User: What surface does this minibinder cover on its target, the HTH-type transcriptional regulator and antitoxin HigA from Cytophagales?

Target sequence: MDNLESENHYKMALKKVRELMKLRPQKGSVEGDEMDMLVTLIEAYESIHVPMQSSDPIAFLKFKMEQENLKQKDLIPYIGDKTKVSKVLNHRQELTVTMIQRLSKGLNIPINFLIPVL

Starting binder: MRELRKRIVLARLEAVYLLEEEGKSKKEVMKIISDKFAPILSEDDLMIAFRVWKQLNKVLEERKQ

Backbone model:
Amino acid sequence: MDNLESENHYKMALKKVRELMKLRPQKGSVEGDEMDMLVTLIEAYESIHVPMQSSDPIAFLKFKMEQENLKQKDLIPYIGDKTKVSKVLNHRQELTVTMIQRLSKGLNIPINFLIPVL
Amino acid sequence: MRELRKRIVLARLEAVYLLEEEGKSKKEVMKIISDKFAPILSEDDLMIAFRVWKQLNKVLEERKQ
């Protein structure tokens, strides 16, 4: 019962934040303060029910590529030939320590994002 | 790290709003979010952008149904 009621309150908070965003509230306004409160409630619910999961290093690498408009060929200096790049990006080959070091230095990625979480 | 998690939640909700209500492309949304949080990207800002990127991909995959 409490779990279902909490989930309903969570969904209502999500909907209300969406409605408030349409008003484009200024920071510090009544609507802005309400949105901050709802975000706090949403985060609290999610911290209990959706544990922070480990980042997938390959997913993060793909994200970095999209941010910087990089193609697979641009990873060749860090990973190896295009066949090896494709294998790494499709989870057919793991990142080696050498690849991690080169990617971290070359793309300014903190090394802990490239090391798989145990 | 509650403050970081709250920033991530807010950024995610704003990104979904821009995607769904304003019809912006994923690339444009990610630029807006990145610019808002990090003129110079920090480790925290990268985490925010990455989490938002993952959530947008999930939303777009659900829409292909």

Advisor: It covers two patches. Binder helix 1 lies across target V17, M21, V39 and I42, a nonpolar surface bordered by charged R18, R24, E43 and E46. Helix 3 covers the target's aromatic F60, F63 and F113, while helix 2 reaches target E66. All structures and outcomes here are computed predictions, so experiments might tell a different story.

User: The first trial makes the binder replacements E21Q and M47Q. What happens?

Advisor: The result is a large predicted loss, and the starting design remains the current lead. Binder E21 forms a salt bridge with target R18, and binder M47 rests against target F113. Glutamine removes the charge from one and makes the other polar. Either could matter, but the variant has no reliable placement to inspect.

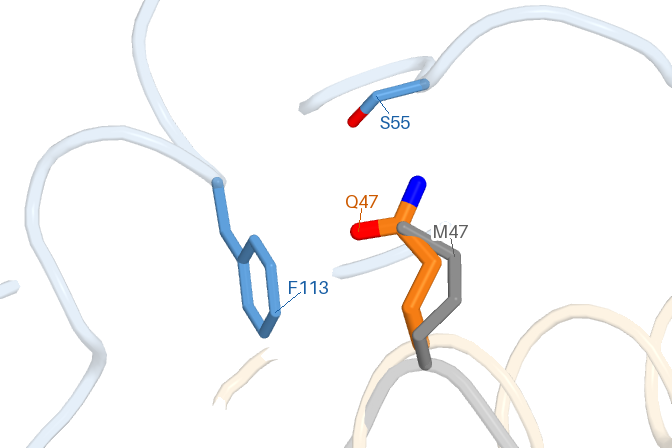
Binder replacement M47Q, with the old side chain gray, the new one orange, and target S55 and F113 blue. These views use one predicted model apiece and draw its polar contacts as dashes; the discussion ignores those that don't recur across predictions.

User: What about Y17F with F50Y?

Advisor: This is a better predicted binder and becomes the current lead. In helix 1, ring 17 sheds its hydroxyl and still lies against target R18, M21 and K22. In helix 3, ring 50 gains one and keeps target A59, F60 and F63. Binder W53 loses touch with target A59. These contacts don't explain the gain.

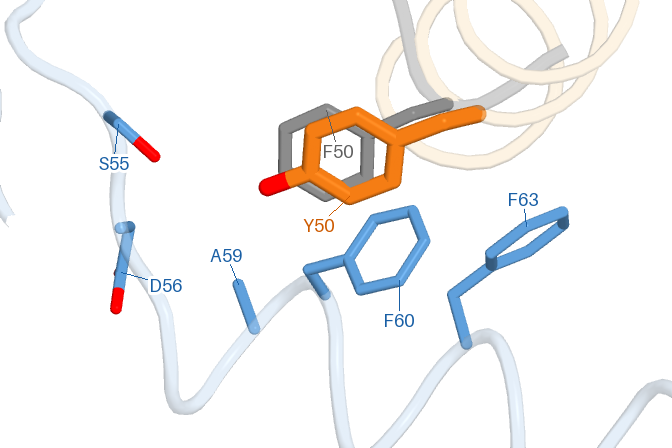
Binder F50Y among target D56, A59, F60 and F63.

User: How do E14R, E22W and E43D fare on top of that?

Advisor: Predicted binding is stronger, so all three carry forward. Binder R14 leans on target M21, which the glutamate only grazes. Binder W22 replaces a salt bridge to target R24 with packing, and binder D43 stays against target P110. Binder L13 also picks up target L14. Extra packing along helix 1 may help, though no replacement is isolated.

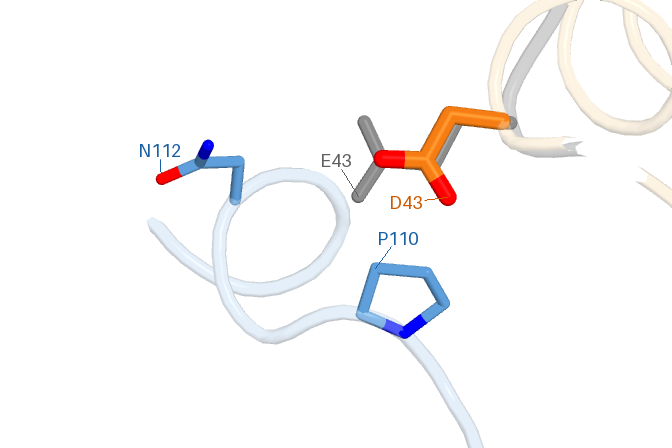
Binder E43D beside target P110 and N112.

User: And R12W, K26M and A49S?

Advisor: They bring a large predicted loss and are dropped. In the current lead, binder R12 and K26 pair with target E46 and E66, while binder A49 touches target F63. Removing both positive charges and putting a hydroxyl by that ring plausibly hurts, but the variant's position on the target is uncertain.

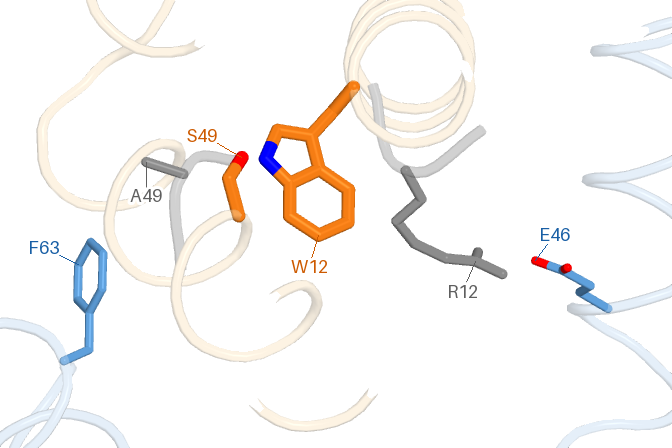
Binder R12W and A49S laid onto the earlier design's pose, with target E46 and F63.

User: What comes of R14F with F17W?

Advisor: Predicted binding is much weaker, so the current lead stands. Binder R14 and F17 sit about a helical turn apart, both touching target M21. Two bulky replacements might crowd that spot, although there is no trustworthy pose to confirm it.

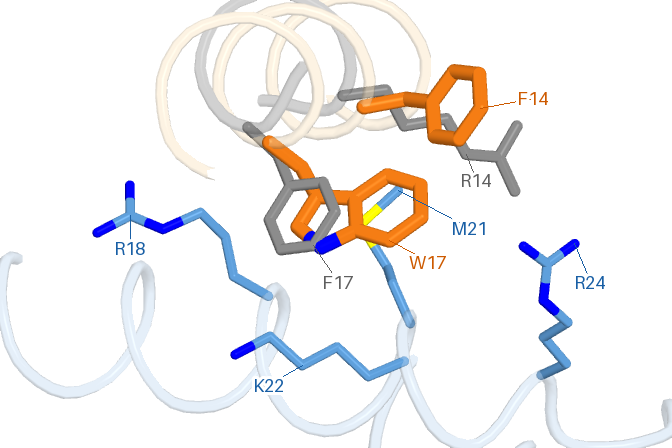
Binder F17W and R14F near target R18, M21, K22 and R24.

User: How does the trial of L10F, R14E and K54L turn out?

Advisor: It gives a predicted gain and becomes the current lead. Binder L10 contacts target V39, whereas the larger F10 also reaches target M21 and M35, whose flexible, nonpolar side chains suit a ring. Binder position 14, back to glutamate, trades packing on target M21 for a salt bridge with R24. Binder L54 gives up lysine's faint contact with target Q53. The helix 1 changes seem the likelier contributors, but their effects can't be separated.

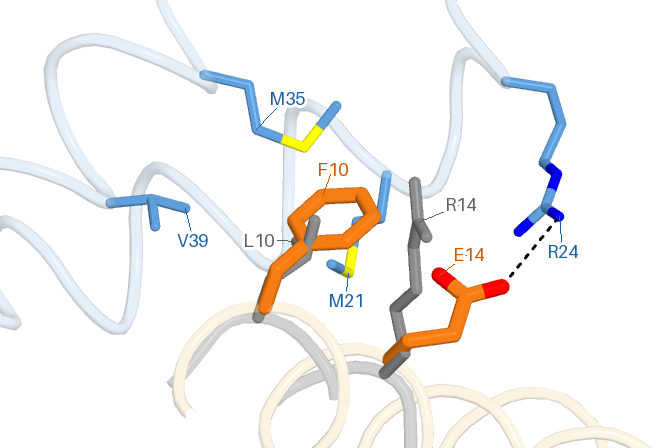
Binder L10F and R14E with target M21, R24, M35 and V39.

User: What do E21D and S34I do?

Advisor: Predicted binding is about unchanged, and neither is kept. The shorter binder D21 preserves the salt bridge to target R18 without the packing, and I34 in helix 2 newly brushes target Q67. Binder F17 and L46 lose target R18 and F60, respectively. Keeping the negative charge may be what makes this tolerable.

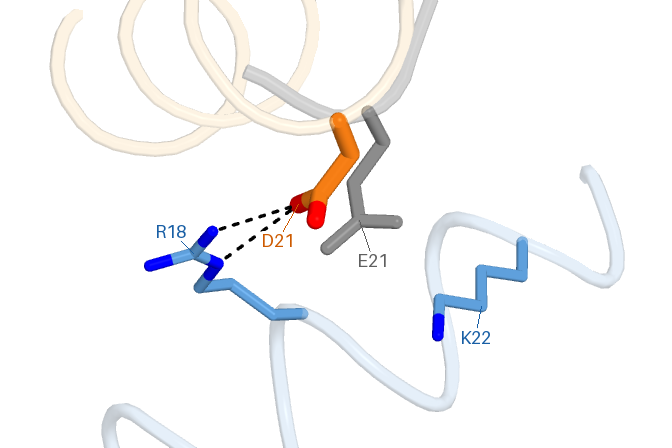
Binder E21D next to target R18 and K22.

User: What about R5E, E21R and R51E?

Advisor: That variant is a far poorer predicted binder and is set aside. Binder positions 5 and 21 lose their salt bridges to target E43 and R18, with the new R21 resting on target K22 instead. Binder position 51 loses a marginal contact with target M52, and the whole binder shifts. Repulsion where opposite charges used to pair is a likely cause.

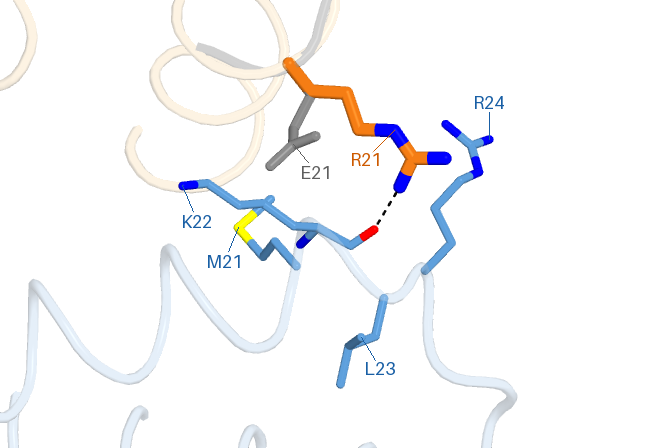
Binder E21R near target M21, K22 and R24, with the old binder laid onto the new pose.

User: How do K6R, E20N and L46Y fare?

Advisor: Predicted binding is weaker, leaving the current lead in place. Binder R6 gains a salt bridge to target D36. Binder Y46 hydrogen-bonds to target K64 but gives up leucine's packing on target F60 and F63. Meanwhile target R18 loses its contacts with binder positions 17, 20 and 21, salt bridges included. The new polar contacts apparently fail to compensate.

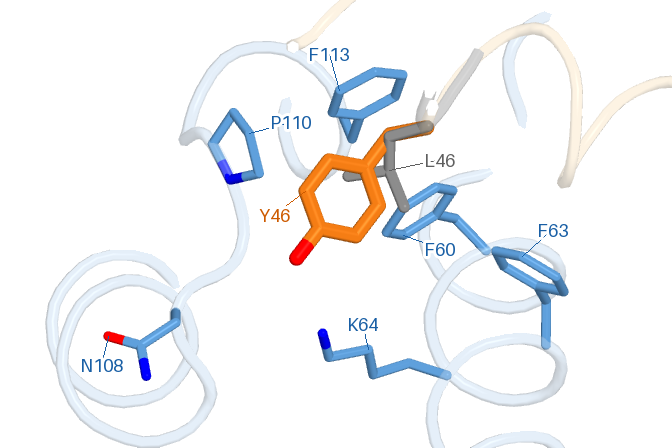
Binder L46Y amid target F60, F63, K64, P110 and F113.

User: And F10I with K26Q?

Advisor: A large predicted loss follows, so neither carries forward. Binder I10 holds target V39 but misses M21 and M35, and neutral binder Q26 lets go of target E66. New contacts from binder L4 and R5 to target M52 don't rescue it. The missing ring, the missing salt bridge or both could be responsible.

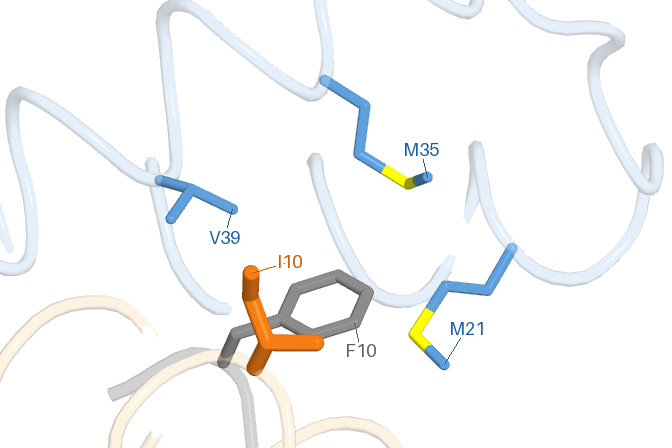
Binder F10I facing target M21, M35 and V39.

User: What happens with L46F and Y50Q?

Advisor: The pair makes a poorer predicted binder and isn't kept. Binder F46 retains leucine's partners and adds target I109, while binder Q50 keeps target F60 and F63 but loses A59. Other contacts appear, including a salt bridge from binder K6 to target D36. Losing the ring at 50 may outweigh these additions, or F46 may fit less comfortably.

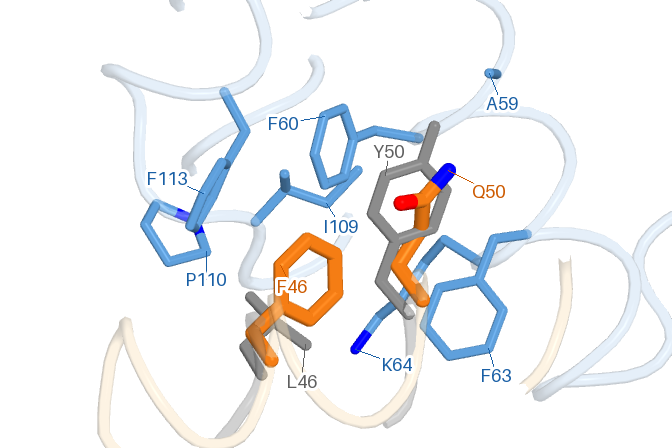
Binder L46F and Y50Q with target A59, F60, F63, I109 and F113.

User: What is the effect of F17N and R51V?

Advisor: It is a predicted loss, and the current lead stays. Binder N17 hydrogen-bonds to target R18 but no longer covers M21 and K22, and binder F10 loses target V39. Binder R51 only skims target M52, a contact valine lacks, so the lost aromatic surface at 17 seems the more probable cause.

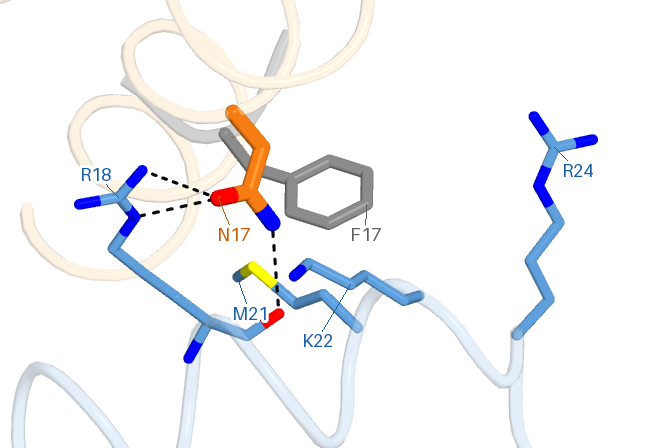
Binder F17N alongside target R18, M21 and K22.

User: How about V9A, E21S and W53Y?

Advisor: Predicted binding is far weaker, and all three are discarded. No dependable pose emerges, so only the old contacts offer clues. Binder V9 nestles among target V39, I42 and E43, and binder E21 pairs with target R18. Binder W53 lies on target K62 and F63 and hydrogen-bonds to E66. Smaller side chains could loosen both patches at once.

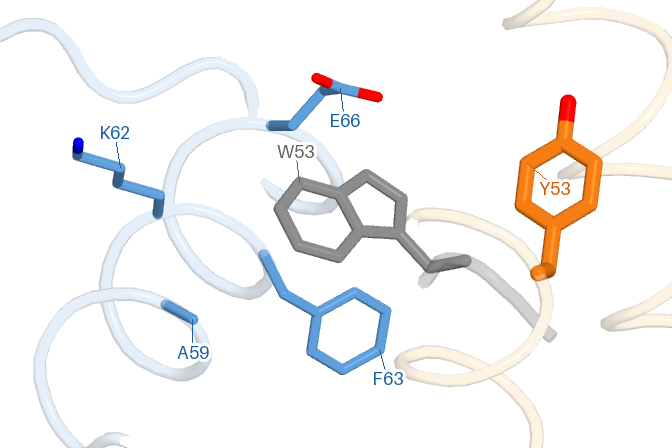
Binder W53Y laid onto the earlier design's pose, with target K62, F63 and E66.

User: What do R12P, E21L and W53R give?

Advisor: They give a much poorer predicted binder, so the current lead holds. The replacements remove the charges that pair with target E46 and R18, along with the ring against target F63. Proline may also disrupt helix 1. The variant can't be placed with confidence, leaving the cause open.

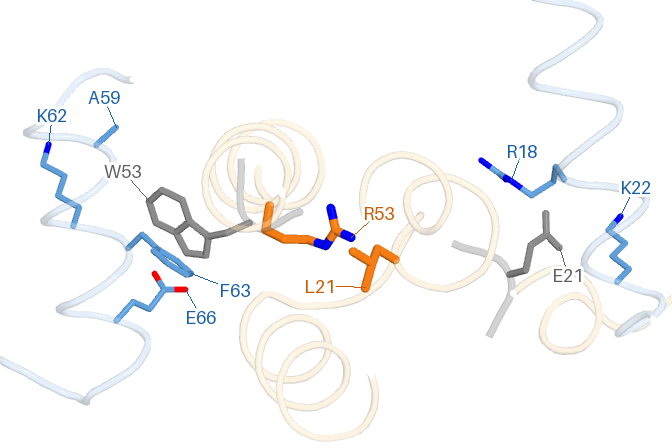
Binder W53R and E21L laid onto the earlier design's pose, with target R18, K62, F63 and E66.

User: And A49V with Y50K?

Advisor: Predicted binding is weaker, and neither is adopted. Binder V49 touches target F63 just as alanine does. Binder K50 still meets target F60 and F63 but loses A59, as glutamine does. That suggests this aromatic patch prefers a ring at 50, though both trials include another replacement.

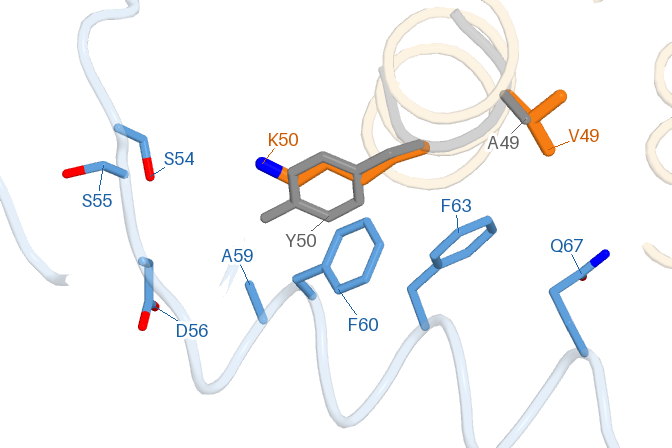
Binder Y50K and A49V near target D56, A59, F60 and F63.

User: How does R12K with R51P turn out?

Advisor: The predicted loss is large, so both are dropped. Binder K12 keeps the salt bridge to target E46, and position 51 merely swaps a glancing contact with target M52 for one with Q53. Binder L13 and D43 lose target L14 and P110, respectively. Such modest changes hardly explain the outcome. Proline, lacking a backbone hydrogen-bond donor, may destabilize helix 3.

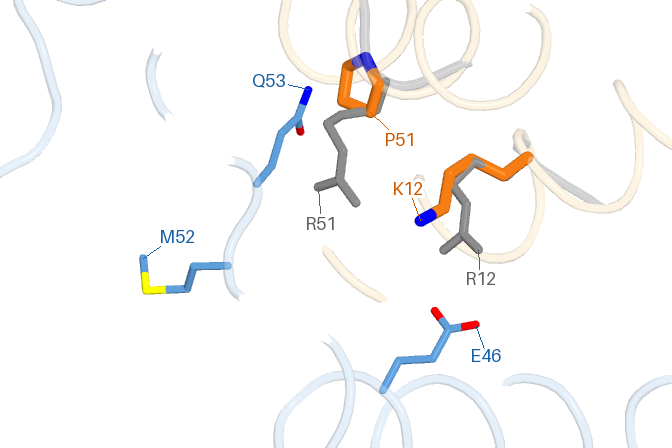
Binder R12K and R51P with target E46, M52 and Q53.

User: What about F10L, R12M and L46I?

Advisor: Predicted binding is much weaker, and the current lead is retained. Binder position 10 loses the ring that reaches target M21 and M35, and methionine at 12 cannot form a salt bridge with target E46. Isoleucine at 46, branched nearer the backbone, may fit the target's phenylalanines less well. Without a credible pose, these remain inferences.

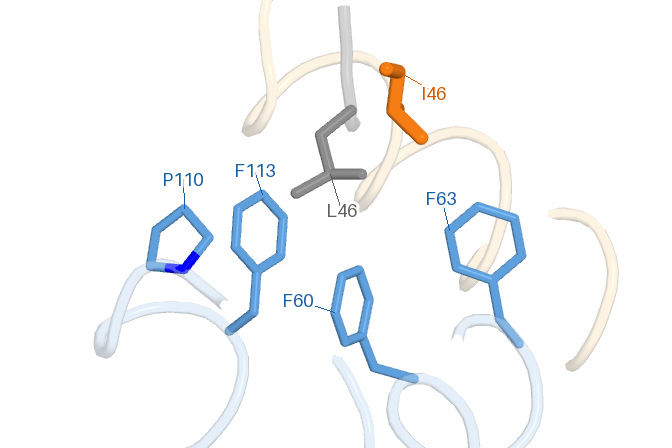
Binder L46I laid onto the earlier design's pose, with target F60, F63, P110 and F113.

User: Which design comes out best overall?

Advisor: The one from the sixth trial, a far better predicted binder than the start, with a confidently modelled interface. It carries L10F, Y17F, E22W, E43D, F50Y and K54L, with position 14 back at its original glutamate.

Final binder: MRELRKRIVFARLEAVFLLEEWGKSKKEVMKIISDKFAPILSDDDLMIAYRVWLQLNKVLEERKQ

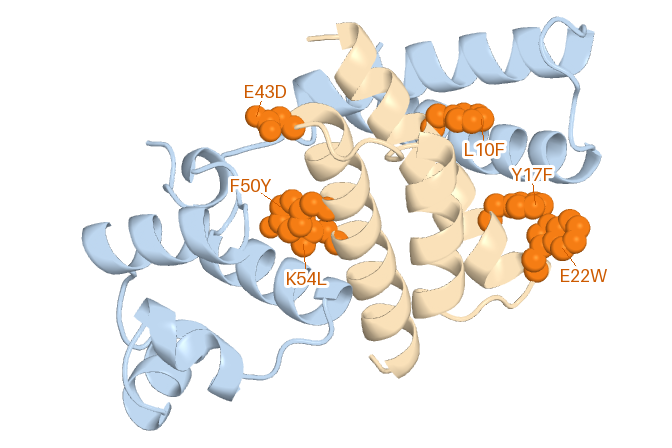
The whole final complex, with the target pale blue, the binder pale orange and side chains that differ from the start as orange spheres.

User: So what does this target want from a binder?

Advisor: The predictions favor nonpolar packing on both patches, edged by complementary charges. On helix 1, that means compact V9 and L13, plus phenylalanines at 10 and 17 around target M21. On helix 3, it means L46, M47, A49, a ring at 50 and W53 over target F60, F63 and F113. Positive binder residues at 5, 12 and 26 suit target E43, E46 and E66, while acidic ones suit target R24 from position 14 and target R18 from 20 and 21.

The predictions disfavor neutralizing or reversing most of those charge pairs, trading interface rings for smaller or polar side chains, combining F14 with W17 in the binder, and putting proline within its helices. Because every trial combines replacements, each single-position preference remains an inference.